A glutamate on an acidic loop stood out in the binding site, where several antibody residues converged on it. The target was a DUF1415 domain-containing protein from the Bacteroidota/Chlorobiota group, and the binder was an antibody Fv. Nothing here rests on binding measurements: every structure and every effect is a prediction.

Target sequence: MAHSNVVTETQNWIRSVVIGCNFCPFAAKAMLRNTIRYTVMADCTTEQALDGLTEEFRLLSENDSIETSFLIFEHSFANFDNYLDIVHLAESVAASKSWKGIFQVAGFHPEYCFEGEDADDPANFTNRSMYPMFHILRERSITAAVEHFPNTDTIPERNIEYAQGKGLKYMELLRASCFAS

Starting design: VH: QVQLVQSGAEVKKPGSSVKVSCKASGGSFKLRLVSWVRQAPGQGLEWMGWIDAYYGETNYAQKFQGRVIITADESSNTAYMELNSLKSEDTAVYYCAKFRKYDNGWLPGLTDIWLAIWGQGTMVTVSS VL: DIVLTQTPLSLPVSLGDQASISCRSSQSLQDFFGANFLHWYLQKPGQSPKLLIYKASYRHSGVPDRFSGSGSGTDFTLKISRVEAEDLGVYFCSQLYALTPVTFGAGTKLELK

Structure prediction before any mutation:
């Protein structure tokens, strides 16, 4: 089953890039507490991906021991523009009447490029995961994180400065090291 | 470096229309989220509207609703602003400006956004 | 609509002076995370606006360290520690807390005495 590496590689990315570069100061706690859920969809359509998202919302609603979830696409949405389409739809589902105020969805993608940035800007690596995926968060968890870390507004600038200071080659090699041997 | 290059100056009569172009060049990104801002002689900046060119979504300032049409052509990486039923008070420099938007993937809603790149401006003069 | 009030509207200086420009917002520009969506631009004669400071206090790439921004919520200040000839022009604050509409201050003209 090829996707046995998918979760491992994503976990390597969280440890080496996200935690290792301190792109999210709260990620280490979630990893240590084993409160991150990982769901892999090997190949899916847009409709199937949104159905999967809704199922993740339901599972999280019924299980408070899971802090956050990743819905990972192993073979789908490799093209970043196609991925942007489904992120837009996913955000709309999260903002819908059924889920408004409960969950937030954020995107990660191997070719992630922030609006207004060049593709070669090292800052893009804050969101360049190993696979296209949705990060599903509870609004209450975001609120708690902000209350615990009163200078969260500085995180984007700190991350940009860090990544740009390391440079493109460093960030490329660090991400590449997350692939399973 | 990324640049926004606008079409040249225009002289128009009252009641006519103008269409200003704004082309992105010098980068590896597609023109997606673009704002139009104008500045009458000796006056401040006035937001007219923006377009999300990828999704075709537009938002117009109430003052210009019904007179302004903002469009984009993804194949040419160019945005357009058309202002109809021109009046002398529409004499201004018209700017396109591109948003820069940084979204944190671990804390959704933690977003940096500003008008980072401006075109050189297009003078539109409305006189009889 | 969010109204931005700049003071002064005209600021005569000598080269080497310190300059201070105020921008006051009709409502808080601070979001849930504590970020302030107030930006500063310089427009030199015949040129488009150029970004100086974003999110109240962060200098844009290439902006000299003599420029600094401060403030939060509704009250913001741009300071120039030692005015140089290239700093002359009109300074605008802008808010992107609300995007429909995006709004601007009336401008402050920094000019020689």
């Amino acid at each position: 089953m090829a996707h046995s590496n998918v979760v491992t590689e994503t976990q390597n990315w969280i440890r080496s890039v996200v935690i290792g570069c301190n792109f999210c100061p709260f990620a280490a706690k979630a990893m240590l507490r084993n409160t991150i859920r990982y769901t892999v969809m090997a190949d899916c359509t847009t409709e199937q991906a949104l159905d999967g998202l809704t199922e993740e919302f339901r599972l999280l609603s019924e299980n408070d021991s899971i802090e956050t979830s990743f819905l990972i696409f192993e073979h789908s949405f490799a093209n970043f523009d196609n991925y942007l389409d489904i992120v837009h739809l996913a955000e709309s589902v999260a903002a819908s009447k059924s889920w408004k105020g409960i969950f937030q969805v954020a995107g990660f993608h191997p070719e992630y490029c922030f609006e207004g940035e060049d593709a070669d800007d090292p800052a893009n690596f804050t969101n360049r995961s190993m696979y296209p995926m949705f990060h599903i968060l509870r609004e209450r968890s975001i609120t708690a994180a902000v209350e615990h870390f009163p200078n969260t507004d500085t995180i984007p600038e700190r991350n940009i400065e860090y990544a740009q200071g390391k440079g493109l080659k460093y960030m490329e090699l660090l991400r590449a090291s997350c692939f399973a041997s | 470096q990324v640049q926004l290059v606008q079409s040249g100056a225009e002289v128009k009569k009252p009641g006519s229309s103008v269409k200003v172009s704004c082309k992105a060049s010098g980068g590896s990104f597609k023109l997606r989220l673009v704002s139009w801002v104008r500045q009458a002689p000796g006056q401040g900046l006035e937001w007219m509207g923006w377009i999300d060119a990828y999704y075709g979504e537009t938002n117009y300032a109430q003052k210009f609703q019904g007179r302004v049409i903002i469009t984009a052509d993804e194949s040419s990486n160019t945005a357009y602003m058309e202002l109809n039923s021109l009046k002398s008070e529409d004499t201004a420099v018209y700017y396109c400006a591109k948003f820069r938007k940084y979204d944190n993937g671990w804390l959704p809603g933690l977003t940096d956004i500003w008008l980072a790149i401006w075109g050189q401006g297009t003078m539109v003069t409305v006189s009889s | 609509d969010i109204v931005l009030t700049q003071t002064p509207l005209s600021l005569p200086v000598s080269l080497g002076d310190q300059a201070s420009i105020s921008c006051r917002s009709s409502q808080s520009l601070q979001d849930f995370f504590g970020a302030n969506f107030l930006h500063w631009y310089l427009q030199k004669p015949g040129q488009s606006p150029k970004l100086l400071i974003y999110k109240a206090s962060y200098r844009h790439s290439g902006v000299p360290d003599r420029f600094s921004g401060s403030g939060s919520g509704t009250d913001f200040t741009l300071k120039i520690s030692r005015v140089e000839a290239e700093d002359l022009g009109v300074y605008f604050c802008s808010q992107l807390y609300a995007l429909t509409p995006v709004t601007f201050g009336a401008g402050t003209k920094l000019e020689l005495k």

Numbering is sequential along each chain. Binder residues carry a VH or VL prefix, and unprefixed residues belong to the target.

In the starting design, that glutamate, E115, formed a salt bridge with VH K98 and a backbone hydrogen bond with VH K101. CDR-H3 placed VH W106 in a largely hydrophobic pocket lined by I14, V18, C24, A27, F70, F108 and H135. CDR-H2 lay against the helix bearing D81, D85 and H88, while VL covered I142, V146 and E157. Each mutant was compared with the baseline, the best design up to that point.

The VH K101Y/Y102D mutant sent computed binding sharply down. No reliable pose was obtained, so its contacts could not be assessed. VH Y102 had packed against F114, T126, P156 and I160, a surface probably ill suited to aspartate. Both swaps also made the binder more negative beside the acidic loop.

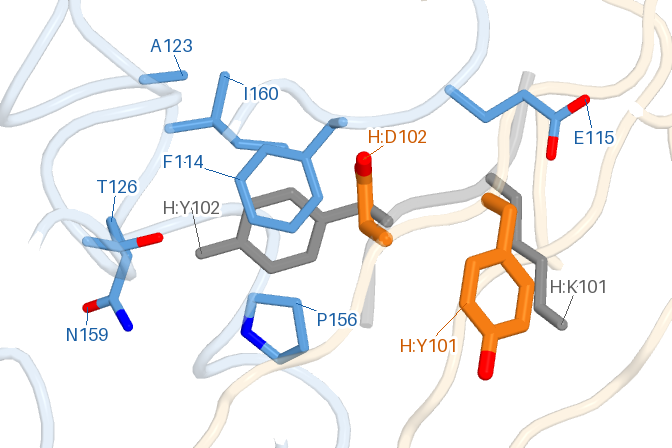
VH K101Y/Y102D is shown near F114, E115 and I160, with old side chains gray, new ones orange and target residues blue. These views use one predicted model apiece and draw its polar contacts as dashes; the text goes by what most predictions agree on, which may be fewer bonds.

With VH S28Y/P108F and VL A35H, computed binding also fell steeply, again without a dependable pose. VH P108 had fitted against Q104, A106, L137 and I142, where phenylalanine may have been too large, although the other swaps could have contributed.

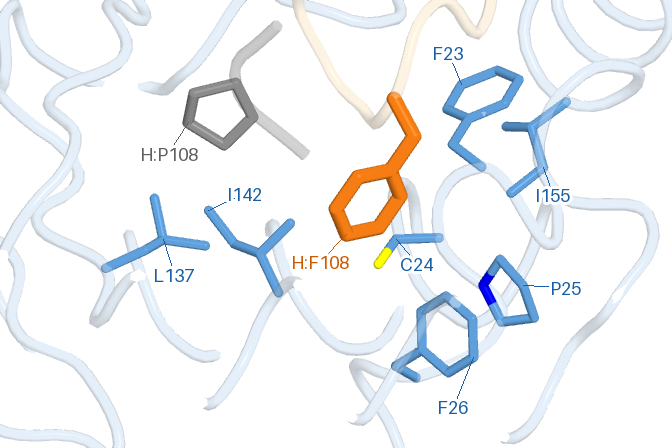
VH P108F is laid onto the earlier design's pose, near F26, L137 and I142.

Combining VH L110F/D112Q with VL F33Y lowered computed binding. VH F110 lost the leucine's packing on P156, and VH Q112 only grazed that proline. VL Y33 kept its hydrophobic contacts but no longer hydrogen-bonded to T152, and VL K55 lost its bond to the D153 backbone. The fit along this helix appeared to have loosened.

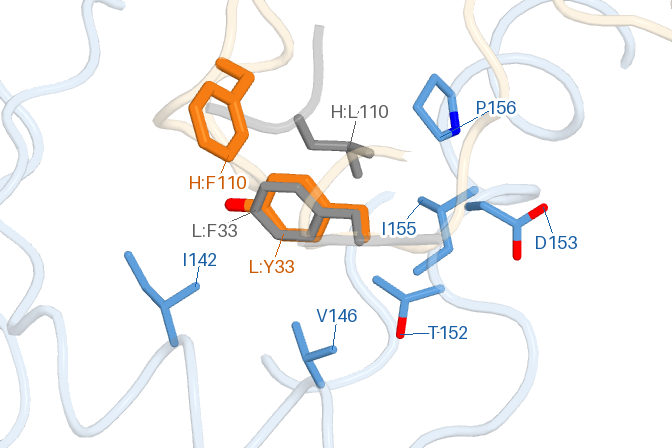
VL F33Y and VH L110F are shown with I142, V146, T152 and P156.

The single swap VH D112S raised computed binding. The aspartate had packed on P156 but held its negative charge close to E157, whereas serine formed a hydrogen bond with E157. Replacing a repulsion with a favorable polar contact was the likely benefit. This mutant became the baseline.

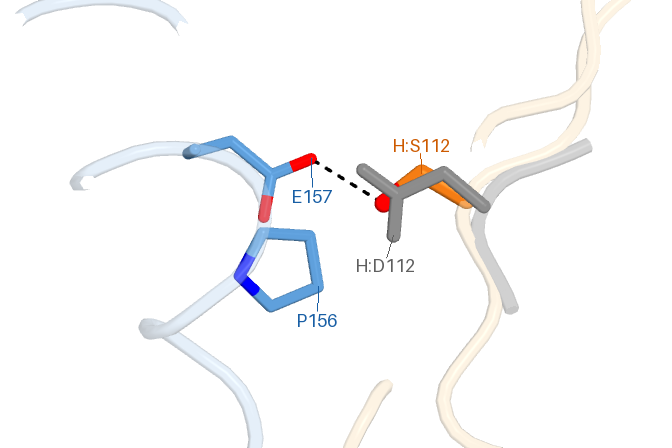
VH D112S is shown beside P156 and E157.

For VH Y54H/F99I/D103T, computed binding went up, and all three swaps were carried forward. In CDR-H2, VH H54 preserved the tyrosine's hydrogen bonds to D85 and the D81 backbone with a smaller ring. VH I99 remained peripheral, and VH T103 gave up a backbone bond to N127, while VH S28 gained backbone bonds to D118 and A119. Removing another negative charge may have helped against this acidic site, but no swap was tested alone.

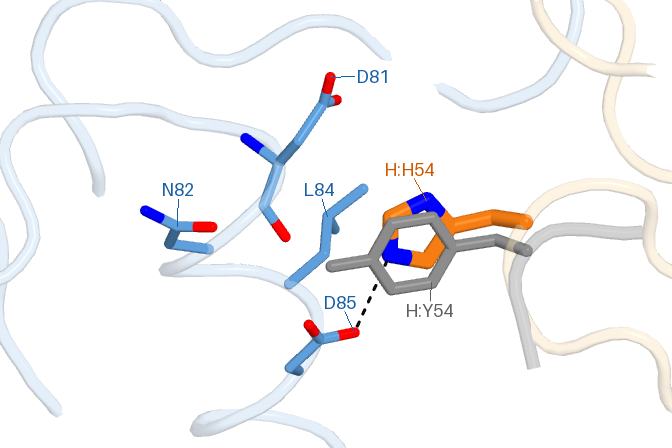
VH Y54H is shown with D81, L84 and D85.

VH N104L/G105P brought computed binding down. VH L104 gained packing on I155 and VH P105 on F108 and N127, but the backbone hydrogen bond from VH G105 to H135 disappeared. Proline restricts the backbone far more than glycine and may have strained the loop next to VH W106.

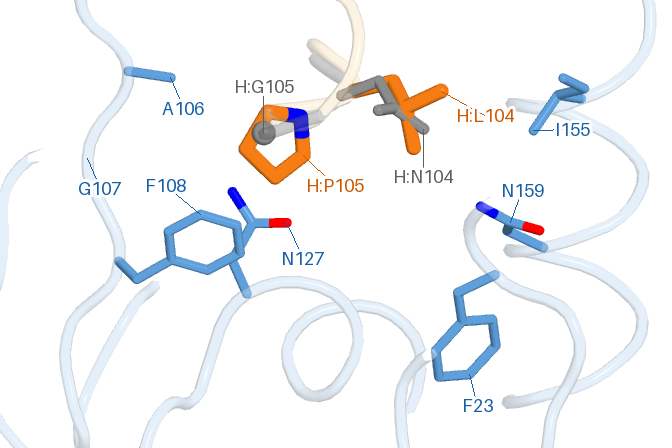
VH N104L/G105P is shown among F108, N127 and I155.

Pairing VH K30H with VL A35Y reduced computed binding. The VH K30 salt bridge to D81 gave way to a hydrogen bond and packing from histidine, which is mostly uncharged at neutral pH. VL Y35 added contacts with D153 and P156, but these apparently did not offset the lost charge pair and the loss of the VH S28 bonds to D118.

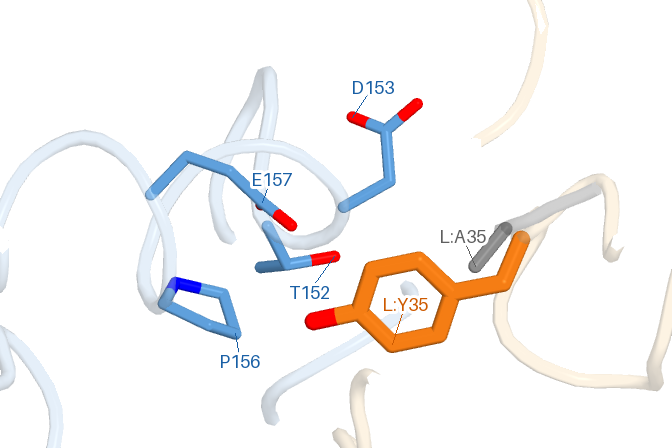
VL A35Y is shown near D153, P156 and E157.

VH I99L with VL A98E/V102I left computed binding essentially unchanged. VH L99, like the isoleucine, only brushed E115 and G116, and neither CDR-L3 position engaged the target consistently before or after. The baseline was retained.

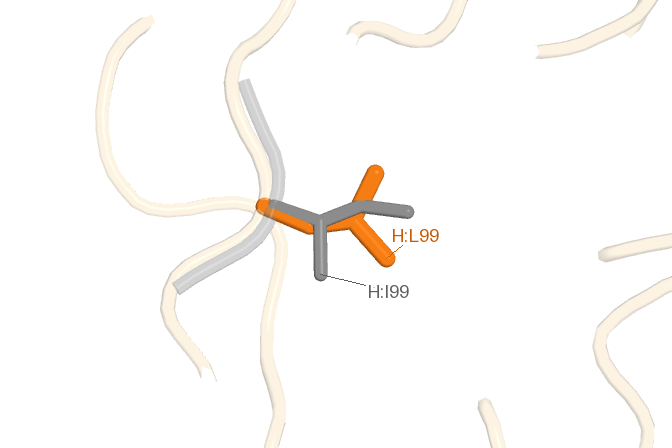
VH I99L is shown with no target residue near enough to draw.

In the VH Y102M/L107I mutant, computed binding dropped. In this baseline VH Y102 packed on F114, E117 and I160 and hydrogen-bonded to E117; methionine kept the packing but, lacking a hydroxyl, lost the bond. VH I107 still touched F26 but no longer reached I142, perhaps because isoleucine branches closer to the backbone. Either loss could have mattered.

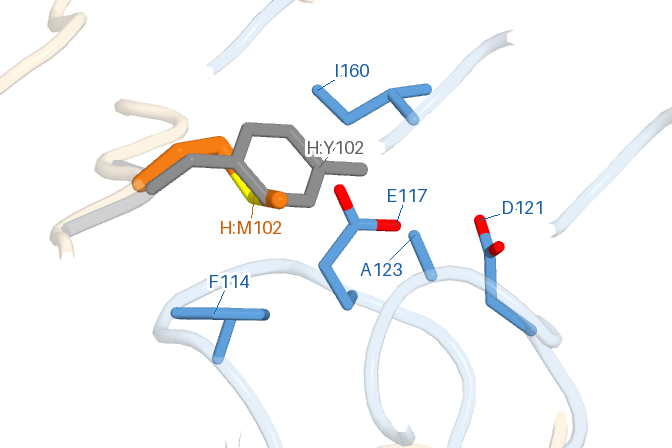
VH Y102M is shown with F114, E117 and I160.

VH Y55E/G105P together with VL F33Y drove computed binding far down. VH Y55 had rested on L84 and H88 and bonded to the L84 backbone. Glutamate hydrogen-bonded to H88, but surrendered those contacts and brought a negative charge close to D85, a plausible penalty. VH P105 kept the H135 bond this time, and VL Y33 added packing on T152. Both swaps had appeared in earlier unfavorable mutants, so the fall could not be assigned to the glutamate alone.

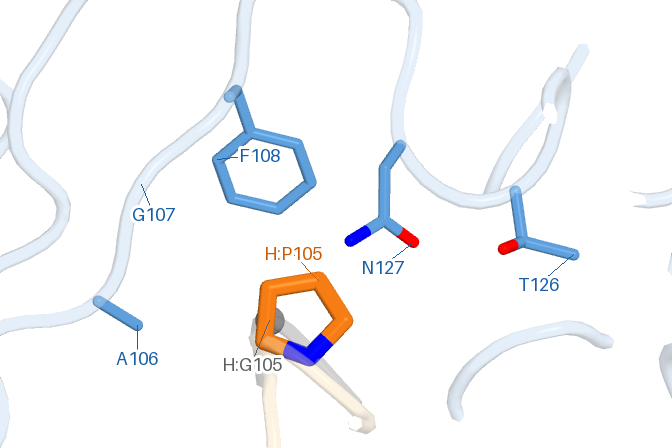
VH G105P is shown near A106, F108 and N127.

When VH G109V was joined with VL Y54G/Y58H, computed binding declined. Both VL tyrosines had packed against E157, and glycine at framework position VL 54 removed that support on one side. VL H58 touched T154 and E157, and VH V109 reached I142, but CDR-H2 lost contacts with D81 and L84. The losses seemed to outweigh the added packing.

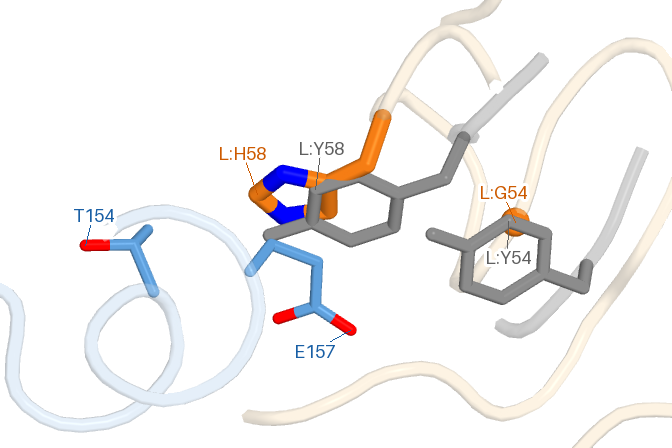
VL Y54G/Y58H is shown beside T154 and E157.

VH L115M/A116D moved computed binding up and became the new baseline. Neither position, at the base of CDR-H3, made lasting contact with the target before or after. Elsewhere, VH F29 gained packing on G116, and VH L107 shifted from F26 to C24. An indirect effect on loop shape was possible, but the contacts did not explain the gain.

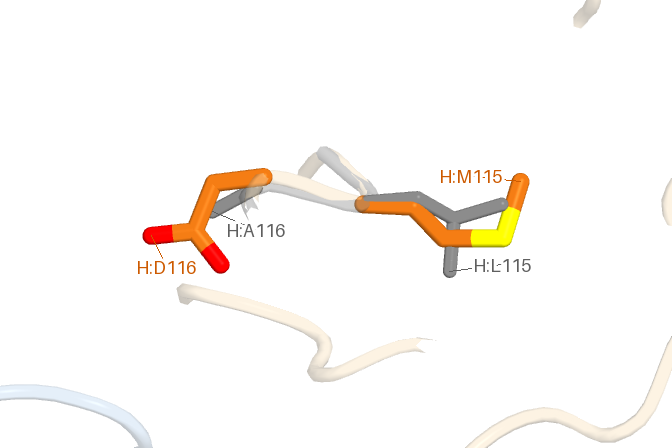
VH L115M/A116D is shown with no target residue within drawing range.

With VH L33K and VL G34Y/Y58I, computed binding held about level. VH K33 exchanged packing on E115 for a salt bridge, VL Y34 reached V146, and VL I58 maintained contact with E157. However, VH D52 now lay close to the like-charged E115, and VH K98 and VH L107 lost some packing. These changes may have cancelled out, and the swaps were not kept.

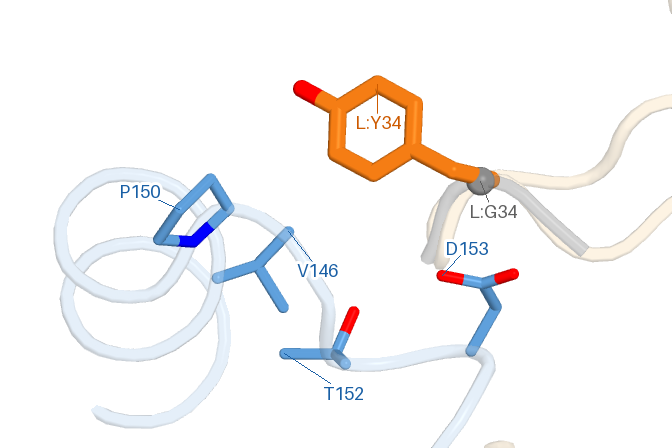
VL G34Y is shown with V146, P150, T152 and D153.

The VH R32Y/Y102R/T103R mutant showed a large drop in computed binding, and its pose shifted. VH Y32 still packed on E115 but could not form the salt bridge that arginine made in this baseline. VH R102 lost the tyrosine's contacts with F114, A123 and I160, and VH R103 scarcely reached F114. Added positive charge thus seemed a poor substitute for packing, even near an acidic loop.

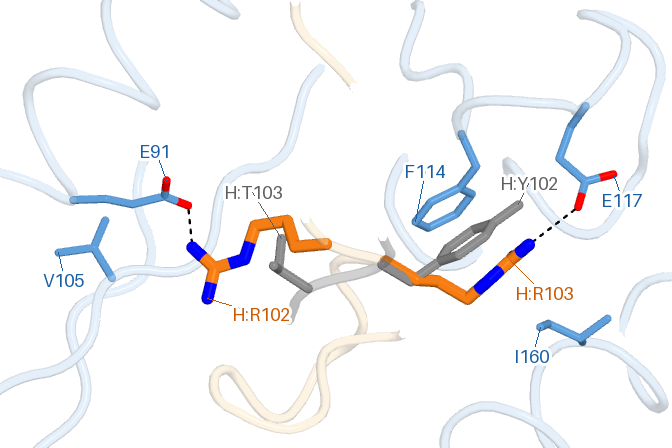
VH Y102R/T103R is shown near F114, E117 and I160, with the old binder laid onto the new pose.

VL F32R on its own made no appreciable difference to computed binding. The CDR-L1 phenylalanine had packed on T143 and V146, whereas arginine formed a salt bridge with E139 and a hydrogen bond with T143. The two arrangements appeared to be of similar value, and the baseline kept phenylalanine.

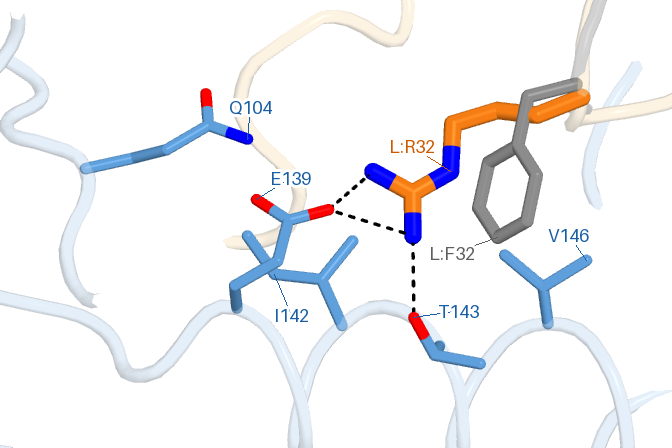
VL F32R is shown with E139, T143 and V146.

VH Y55D/L110M/S112I took computed binding steeply down. VH D55 lost the tyrosine's hold on L84 and H88, and nonpolar VH I112 could not reproduce the serine's hydrogen bond to E157. VH M110 stayed on P156 but traded I155 for T152. The first two changes were the likelier causes, given the earlier results at those positions, though neither was isolated.

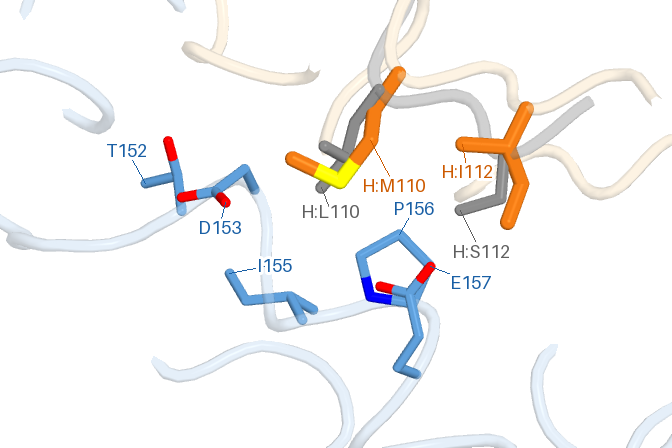
VH L110M/S112I is shown near T152, I155, P156 and E157.

The best design overall carried VH Y54H/F99I/D103T/D112S/L115M/A116D with an unchanged VL. Its computed binding was far above that of the starting design, and its interface was predicted with confidence.

Final design: VH: QVQLVQSGAEVKKPGSSVKVSCKASGGSFKLRLVSWVRQAPGQGLEWMGWIDAHYGETNYAQKFQGRVIITADESSNTAYMELNSLKSEDTAVYYCAKIRKYTNGWLPGLTSIWMDIWGQGTMVTVSS VL: DIVLTQTPLSLPVSLGDQASISCRSSQSLQDFFGANFLHWYLQKPGQSPKLLIYKASYRHSGVPDRFSGSGSGTDFTLKISRVEAEDLGVYFCSQLYALTPVTFGAGTKLELK

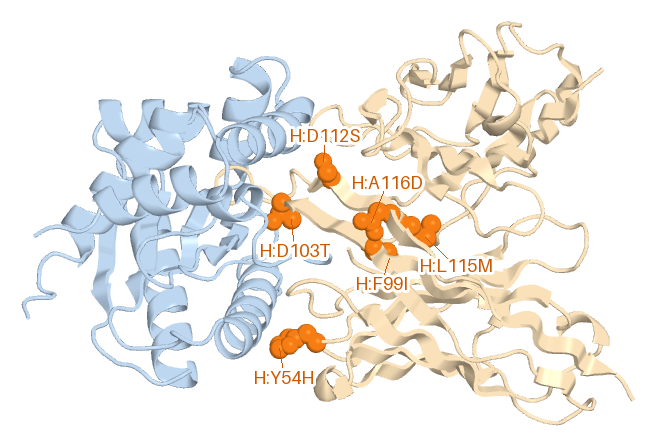
The whole final complex is shown with the target pale blue, the binder pale orange and side chains that differ from the start as orange spheres.

Overall, the predictions favored a hydrophobic CDR-H3 core surrounded by polar partners for the target's acids. VH W106 filled the pocket, although it was never varied. Around it, the preferred residues were tyrosine at VH 102 against F114 and I160, glycine at VH 105, leucine at VH 107 and VH 110, and proline at VH 108. On the flanks, VH Y55 covered L84 and H88, VH H54 bonded to D81 and D85, and VL F33 covered I142 and V146. Basic side chains met the acids: VH K30 with D81, VH R32 with E115, VH R100 with E117 and D121, and VL K55 with E157. VL 32 accepted either phenylalanine or arginine.

The clearest single preference was for serine, a small neutral hydrogen-bond donor, over aspartate at VH 112 beside E157. With less certainty, because the swaps came in groups, the predictions favored avoiding acids at VH 55, charged residues at VH 102, proline at VH 105, bulky rings at VH 108 and VH 110, and the removal of VL Y54 from its place against E157.